Designing an antibody against the H15 domain of Telomere repeat-binding factor 1

Our target is the H15 domain of Telomere repeat-binding factor 1 from Arabidopsis thaliana. The site takes in the domain's N-terminal tail, parts of neighbouring helices and a connecting loop.

The target sequence is: PNVRLDSLIMEAIATLKEPGGCNKTTIGAYIEDQYHAPPDFKRLLSTKLKYLTSCGKLVKVKRKYRIPN

We start from this antibody Fv: VH: QVQLVQSGAEVKKPGSSVKVSCKASGYTSDLLSIHWVRQAPGQGLEWMGEIFLGYGSTDYNQRFKGRVTITADESTSTAYMELSSLRSEDTAVYYCARFGRRTQIQGHIWGQGTLVTVSS VL: DIVMTQTPLSLSVTPGQPASISCRSSQSVVNSNGYNLLHWYLQKPGQSPQLLIYEASNRFSGVPDRFSGSGSGTDFTLKISRVEAEDVGVYYCMQDLQSPYTFGQGTKLEIK

Backbone model:
């Protein structure tokens, strides 16, 4: 089975259900609690969040990311 | 069935290099890493470093930085560890391993080990 | 580097008797979420290491319940309630809180 960062981000947001979405720190902490993360994980996470936002899979409002609709 | 299968034993001369392979079967992940651990005869276990297969990110034990290079070929699900400037003290069994954590703990497995003998 | 110190380095145990192995880390191995990133391995003669206990106290799949782990912070213990012949080998504690990941020196368990 493949465990991709995209899916982990979606899982974090869906599971945590924070009002207005989750900030990067919260998403990162969720993932690091479950998985061994690379040394440059924070940079990888930032890059992926920007991508998912630019392609419409996430909506960013202020510092929070949420799944549309 | 999930496995890590390593390349066969090697005999090397001092000053040369060795490259050990570790083929993973079963699955891949952005956050799954392959670790390398060695064990000199009659001695304990020593972590050498790791590579994250999906990103190619590496982390090395500083004791080996400059002599060890860990790489991966994602298309074949194979990790490699190359140790250069070999000395007799590098005679050891070299293991690759996947360390699972939490929800991924069931992916915790070790390869069979590769004996590397460095002798003049 | 976090230094892991095991005691004793060698045990000779009569079958059916308990055994206890201590592991002390030079600094805390607790992560920010409160998990002890301390693990126990057994290496049977001629084999690769195998995981016994993860995160201080959780038995890995297939590990008999005579094995138990306890402790937190810097002091950890592996206990075998009744030693059997198949338990022979070298036991290692290991931390993966911070790089480099480090192992204890090992404790050799023998049957007398």
């Amino acid at each position: 089975p493949n465990v991709r960062l995209d899916s982990l981000i979606m899982e974090a947001i869906a599971t945590l259900k924070e009002p207005g979405g989750c900030n990067k720190t919260t998403i990162g902490a969720y993932i690091e609690d479950q998985y061994h993360a690379p040394p440059d994980f924070k940079r990888l996470l930032s890059t992926k969040l920007k991508y998912l936002t630019s392609c419409g899979k996430l909506v960013k409002v202020k510092r929070k990311y949420r799944i549309p609709n | 069935q999930v496995q890590l299968v390593q390349s066969g034993a090697e005999v090397k001369k001092p000053g040369s290099s060795v490259k050990v392979s570790c083929k993973a079967s079963g699955y891949t992940s952005d956050l799954l890493s392959i670790h390398w651990v060695r064990q000199a005869p009659g001695q304990g276990l020593e972590w050498m470093g790791e590579i994250f297969l999906g990103y190619g990110s590496t982390d090395y034990n500083q004791r080996f930085k400059g002599r060890v290079t860990i790489t991966a070929d994602e298309s074949t699900s194979t990790a490699y560890m190359e140790l250069s400037s070999l000395r007799s003290e590098d005679t050891a069994v070299y293991y690759c391993a996947r360390f699972g954590r939490r929800t991924q703990i069931q992916g915790h497995i070790w390869g069979q080990g590769t004996l590397v003998t460095v002798s003049s | 580097d976090i230094v892991m110190t095991q005691t004793p380095l060698s045990l000779s145990v009569t079958p059916g008797q308990p055994a206890s192995i201590s592991c002390r880390s030079s600094q805390s191995v607790v992560n920010s979420n409160g998990y002890n990133l301390l693990h126990w391995y057994l290496q049977k003669p001629g084999q690769s290491p195998q995981l016994l206990i993860y995160e201080a106290s959780n038995r890995f799949s297939g590990v008999p319940d005579r094995f138990s782990g306890s402790g937190s912070g810097t002091d950890f213990t592996l206990k075998i309630s009744r030693v059997e012949a198949e338990d022979v080998g070298v036991y290692y504690c290991m931390q993966d809180l911070q790089s480099p990941y480090t192992f204890g020196q090992g404790t050799k368990l023998e049957i007398k």

Every structure and binding effect here is a model's prediction, and none is an experimental finding. Numbering runs sequentially along each chain, without an antibody numbering scheme. We compare each variant with the best design so far, which we call the baseline.

We begin with heavy-chain L31F/F52W. In CDR-H1, L31 rests against target L8, Y35 and P38, while in CDR-H2, F52 lies along target H36, A37 and P38. In our computational screen, the pair is predicted to strengthen binding, and it becomes the baseline. F31 keeps the leucine's partners and adds target V3, L5, I31, A37 and F41. W52 extends to target P39 and hydrogen bonds to the H36 backbone. The larger rings probably cover this nonpolar surface better, though we cannot divide the credit between them.

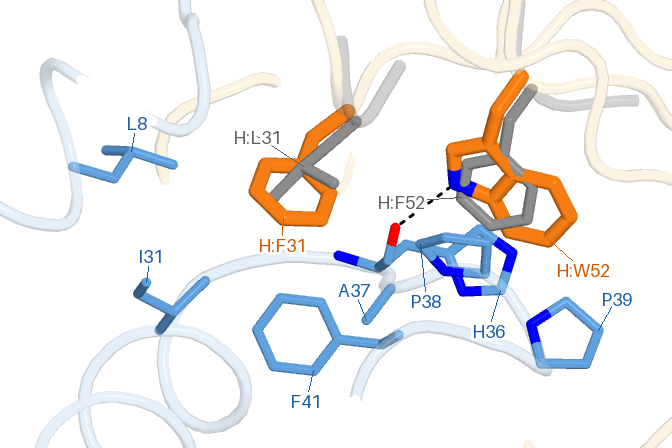
Heavy-chain L31F/F52W, with old side chains gray and new ones orange, beside target L8, I31, H36 to P39 and F41 in blue. Throughout, dashed lines are the polar contacts of just the one model drawn; the description keeps to bonds found in a majority of the models.

Next we combine heavy-chain R102N, in CDR-H3, with light-chain N33Y, in CDR-L1. The arginine touches target Q34, and the light-chain asparagine hydrogen bonds to target D33. This combination seems to diminish predicted affinity sharply. The antibody has no reliable placement, so we have no new contacts to explain the loss.

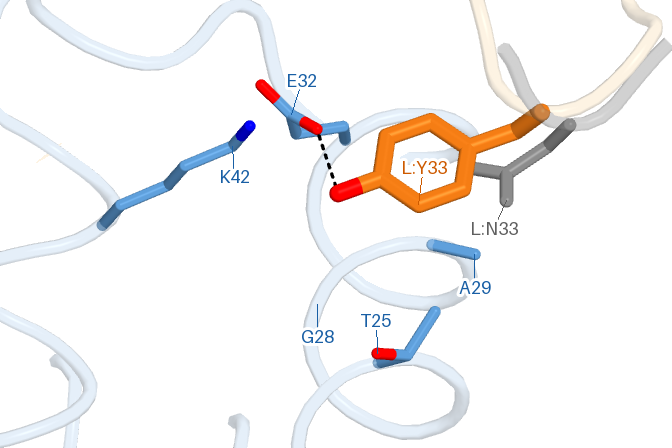
Light-chain N33Y, with the old binder overlaid on the new pose, near target T25, G28, A29, E32 and K42.

Now take heavy-chain T28S/W52F. In CDR-H1, T28 only grazes target N2 and V3, while W52 spans target H36 to P39. The modelled hold on the target comes out looser. S28 touches target N2 and hydrogen bonds to the P1 backbone, while heavy-chain S29 loses its bond to target V3. F52 covers the same loop but lacks the indole NH to bond with the H36 backbone, which may be part of the cost.

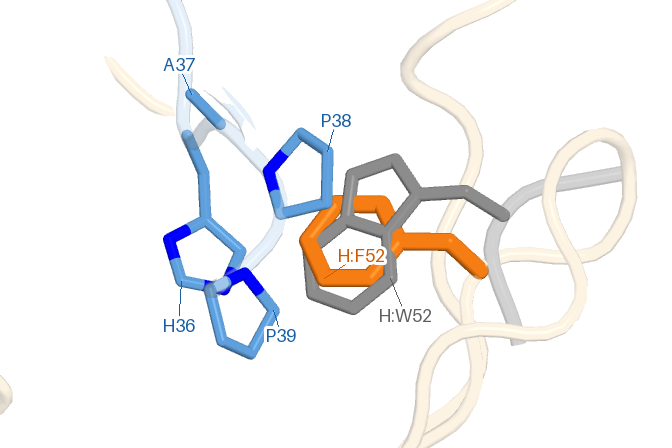
Heavy-chain W52F beside target H36, A37, P38 and P39.

Heavy-chain T28N/Y55F changes that same threonine along with a CDR-H2 tyrosine that sits against target L5 and L44. The bottom line is greatly improved predicted binding, and both swaps join the baseline. N28 merely brushes the target's tail, while F55 touches target P38 as well as L5 and L44. Shedding a hydroxyl plausibly suits these greasy neighbours, but the asparagine may contribute too.

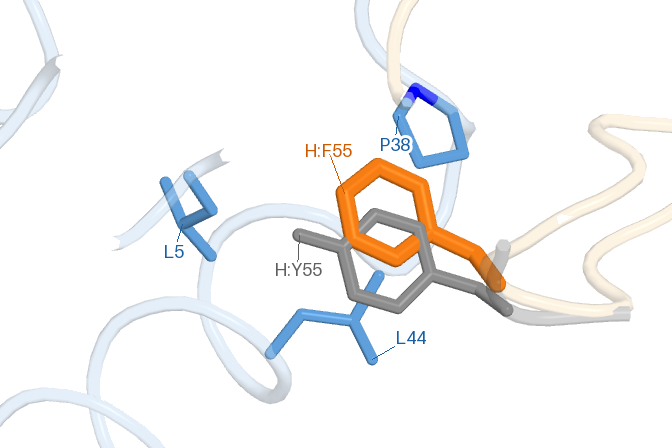
Heavy-chain Y55F among target L5, P38 and L44.

We turn to heavy-chain N28I/F31E. N28 skims target P1 to R4, and F31 nestles among target L5, L8, I31, Y35, A37 and F41. If these swaps are introduced, the computed verdict for binding is severe impairment. No dependable pose emerges. A likely reason is the cost of putting a charged carboxylate into a hydrophobic pocket.

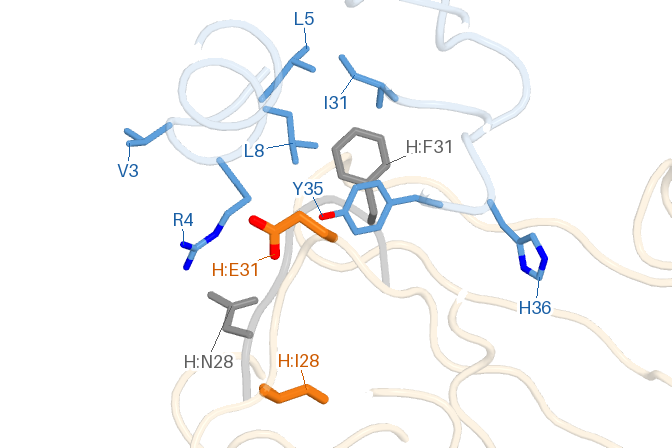
Heavy-chain N28I/F31E with target V3, R4, L5, L8, I31, Y35 and H36.

Heavy-chain N28I/W52F again replaces the lightly engaged asparagine, this time with a swap of the tryptophan lying on target H36 to P39. Our screen predicts that this weakens binding. I28 makes a backbone-to-backbone hydrogen bond with target V3, as heavy-chain S29 loses its own bond there. F52 gives up both target P39 and the bond to H36, again suggesting that the indole is useful.

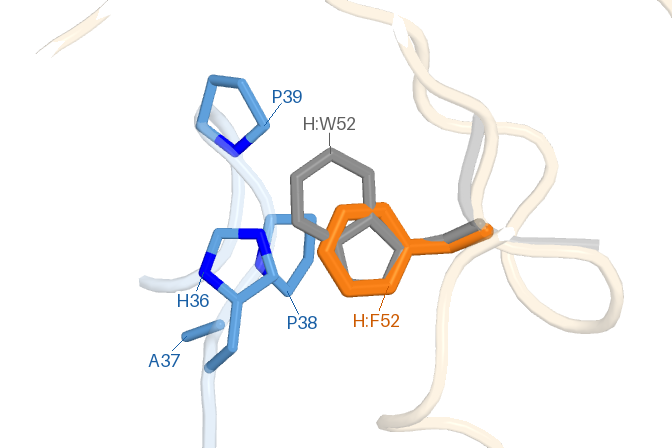
Heavy-chain W52F along the target loop from H36 to P39.

Consider heavy-chain W52F/F55Y, where W52 bonds to the target H36 backbone and F55 meets target L5, P38 and L44. Together these seem to diminish modelled affinity greatly. F52 stays on the loop without the hydrogen bond, and Y55 loses target L5. Elsewhere, heavy-chain R102 loses a salt bridge to target D33. Removing a satisfied hydrogen bond while returning a hydroxyl to a nonpolar patch could explain the decline.

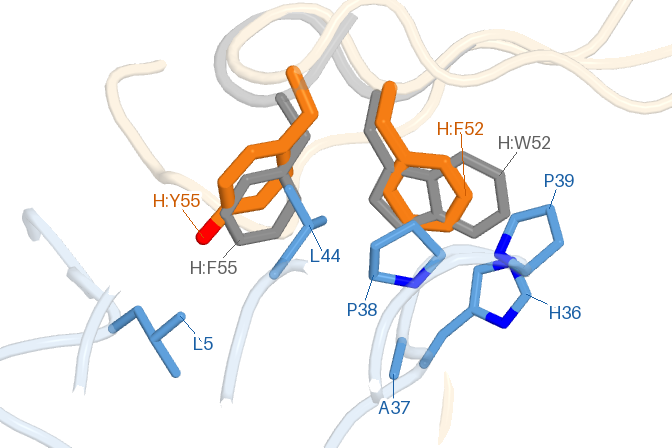
Heavy-chain W52F/F55Y with target L5, H36 to P39 and L44.

Over in CDR-H3, the change is heavy-chain Q104F, at a glutamine that leans on target Y35. The predicted effect is a slightly tighter hold, and we carry it into the baseline. F104 retains Y35 and reaches target P1 and V3, apparently bridging the loop and tail with a nonpolar ring. The salt bridge from heavy-chain R102 to target D33 disappears, which may limit the gain.

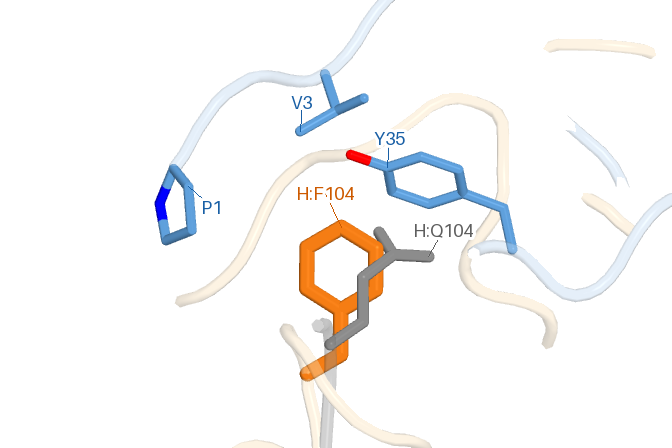
Heavy-chain Q104F beside target P1, V3 and Y35.

Then comes heavy-chain N28T/W52F. In this baseline, N28 shares a backbone hydrogen bond with target V3, and W52 still covers target H36 to P39. The upshot is much poorer predicted binding. Without a trustworthy pose we cannot trace why, though the result agrees with the earlier variants that remove the tryptophan.

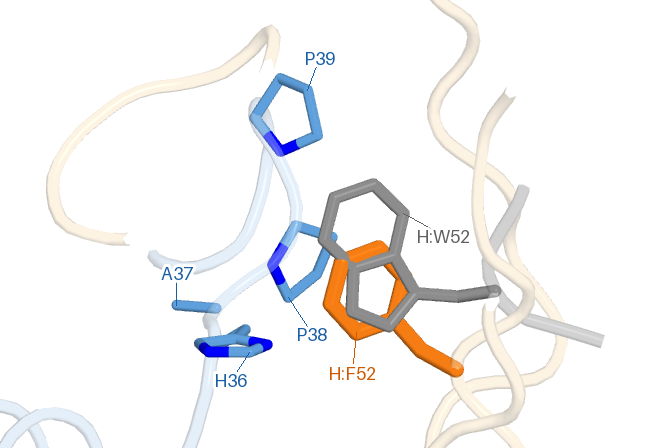
Heavy-chain W52F near target H36, A37, P38 and P39.

Heavy-chain E50K/T103V alters a CDR-H2 glutamate that hydrogen bonds to target H36 and a CDR-H3 threonine at the fringe of target Q34 and Y35. With these swaps in place, the model's verdict is heavily impaired binding. The antibody's position is uncertain. Lysine reverses the charge and cannot accept a hydrogen bond from the histidine, a plausible cause that we cannot separate from the valine's effect.

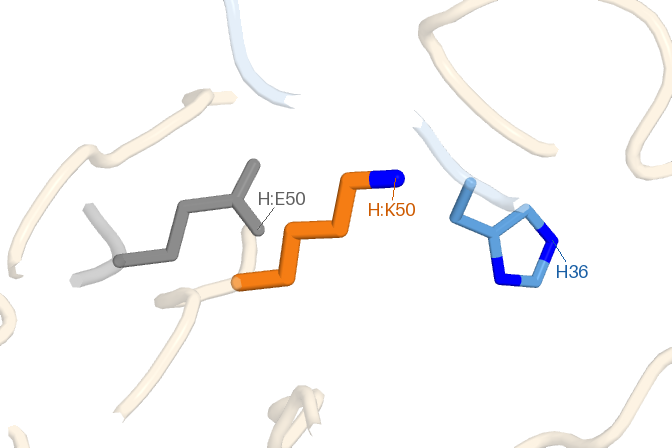
Heavy-chain E50K next to target H36.

With heavy-chain W52Y/F55Y, tyrosines replace both the tryptophan on target H36 to P39 and the phenylalanine on target L5, P38 and L44. In our screen, this is predicted to weaken binding substantially. The model settles on no convincing arrangement. Perhaps a hydroxyl cannot stand in for the indole NH at 52 and is poorly accommodated at 55.

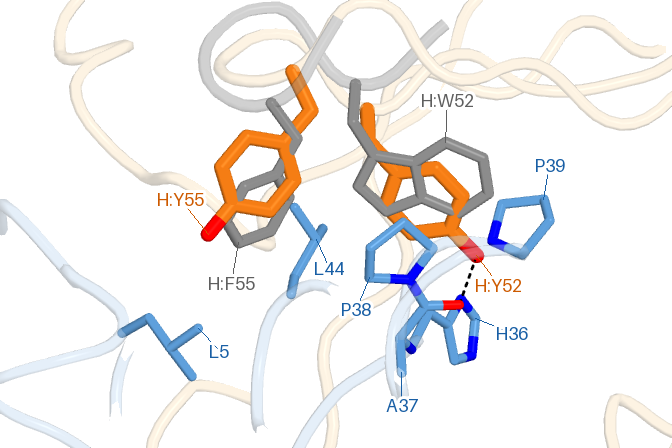
Heavy-chain W52Y/F55Y around target L5, H36 to P39 and L44.

Now look at heavy-chain F31V alone, replacing the ring surrounded by target L5, L8, I31, Y35, A37 and F41. It seems to diminish computed affinity steeply. V31 touches target V3, R4, L5, L8 and Y35 but no longer reaches I31, A37 or F41, and heavy-chain D30 loses its backbone bond to target V3. Being hydrophobic is apparently insufficient here without the size to fill the pocket.

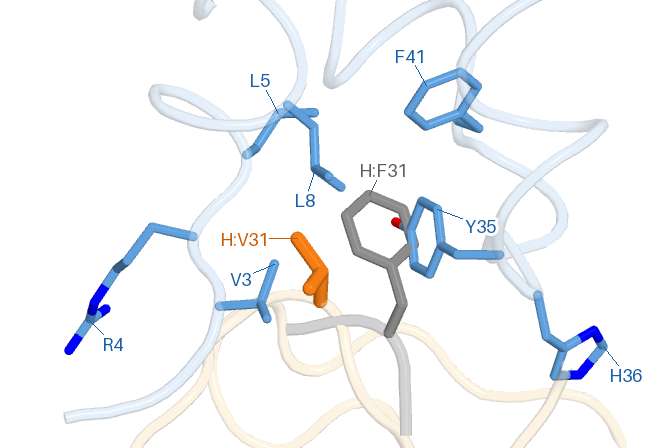
Heavy-chain F31V among target V3, R4, L5, L8, Y35, H36 and F41.

Another variant pairs heavy-chain Y27I with light-chain N33R. Y27, in CDR-H1, has no consistent partner, while N33 hydrogen bonds to target D33. The predicted hold is neither appreciably tighter nor looser, so the baseline stands. I27 touches target P1, and R33 forms a salt bridge with target D33. Other polar contacts appear, but heavy-chain F104 leaves target Y35. That loss, or the cost of stripping water from charged groups, may offset the additions.

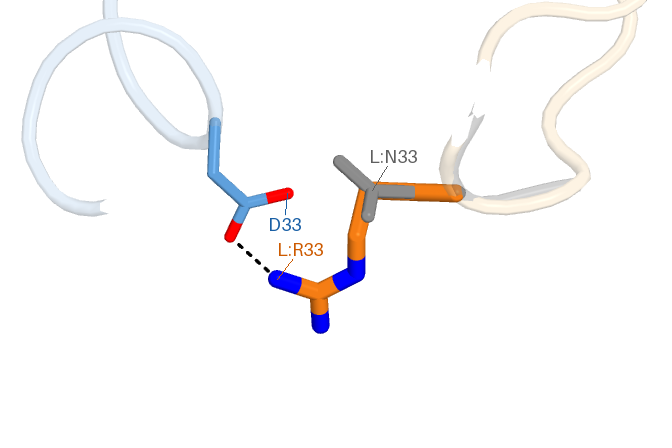
Light-chain N33R beside target D33.

Heavy-chain Y27M/S57F changes the same unengaged tyrosine and a CDR-H2 serine that touches target P38 and hydrogen bonds to D40. The bottom line here is far poorer modelled binding. M27 meets target N2, and F57 rests on target P39 without the D40 bond. Heavy-chain D30 also loses its grip on target V3, R4 and L5. The bulky ring may shift the antibody, although either swap could be responsible.

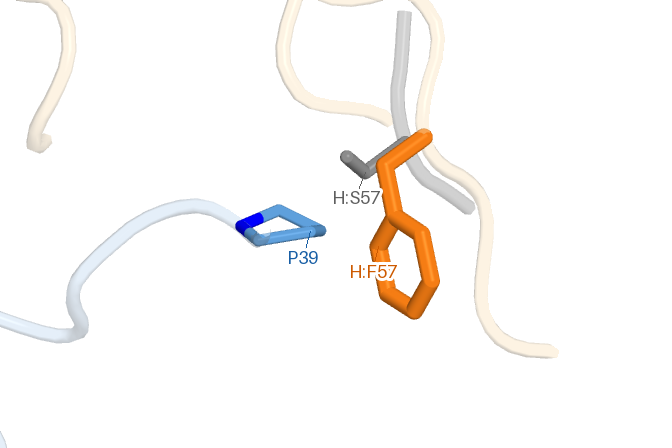
Heavy-chain S57F near target P39, with the old binder overlaid on the new pose.

Our best design therefore carries heavy-chain T28N/L31F/F52W/Y55F/Q104F and an unchanged light chain. It is predicted to bind far better than the start, with a confidently modelled interface.

Its sequence is: VH: QVQLVQSGAEVKKPGSSVKVSCKASGYNSDFLSIHWVRQAPGQGLEWMGEIWLGFGSTDYNQRFKGRVTITADESTSTAYMELSSLRSEDTAVYYCARFGRRTFIQGHIWGQGTLVTVSS VL: DIVMTQTPLSLSVTPGQPASISCRSSQSVVNSNGYNLLHWYLQKPGQSPQLLIYEASNRFSGVPDRFSGSGSGTDFTLKISRVEAEDVGVYYCMQDLQSPYTFGQGTKLEIK

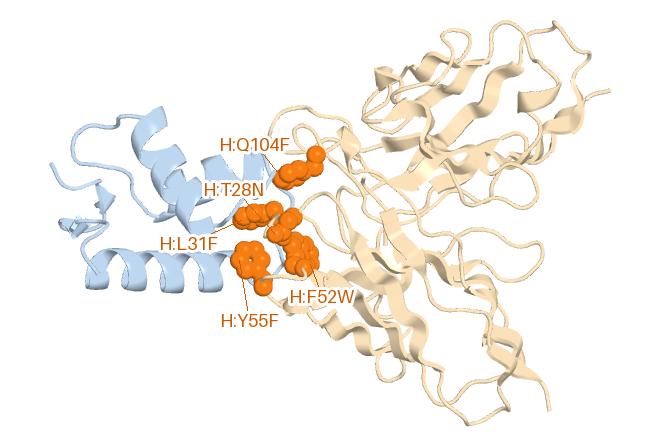
The whole final complex, with the target pale blue, the binder pale orange and side chains that differ from the start as orange spheres.

So what does this target want? The predictions favor aromatic side chains on its nonpolar surface. On the heavy chain, that means phenylalanine at 31 reaching target I31 and F41, tryptophan at 52 bonding to the target H36 backbone, and phenylalanine at 55 against target L5 and L44. Phenylalanine at 104 adds a little. Only positions 31 and 104 are tested alone, so the other preferences are inferred from paired swaps.

Around that core, the predictions favor keeping the polar partners: heavy-chain N28, S29 and D30 along the target's tail, heavy-chain E50 and light-chain Y101 at target H36, heavy-chain S57 at target D40, and asparagine or perhaps arginine at light-chain 33 facing target D33. On the heavy chain, they argue against a small or charged residue at 31 and against replacing the tryptophan at 52, and more tentatively against a hydroxyl at 55, positive charge at 50 or bulk at 57.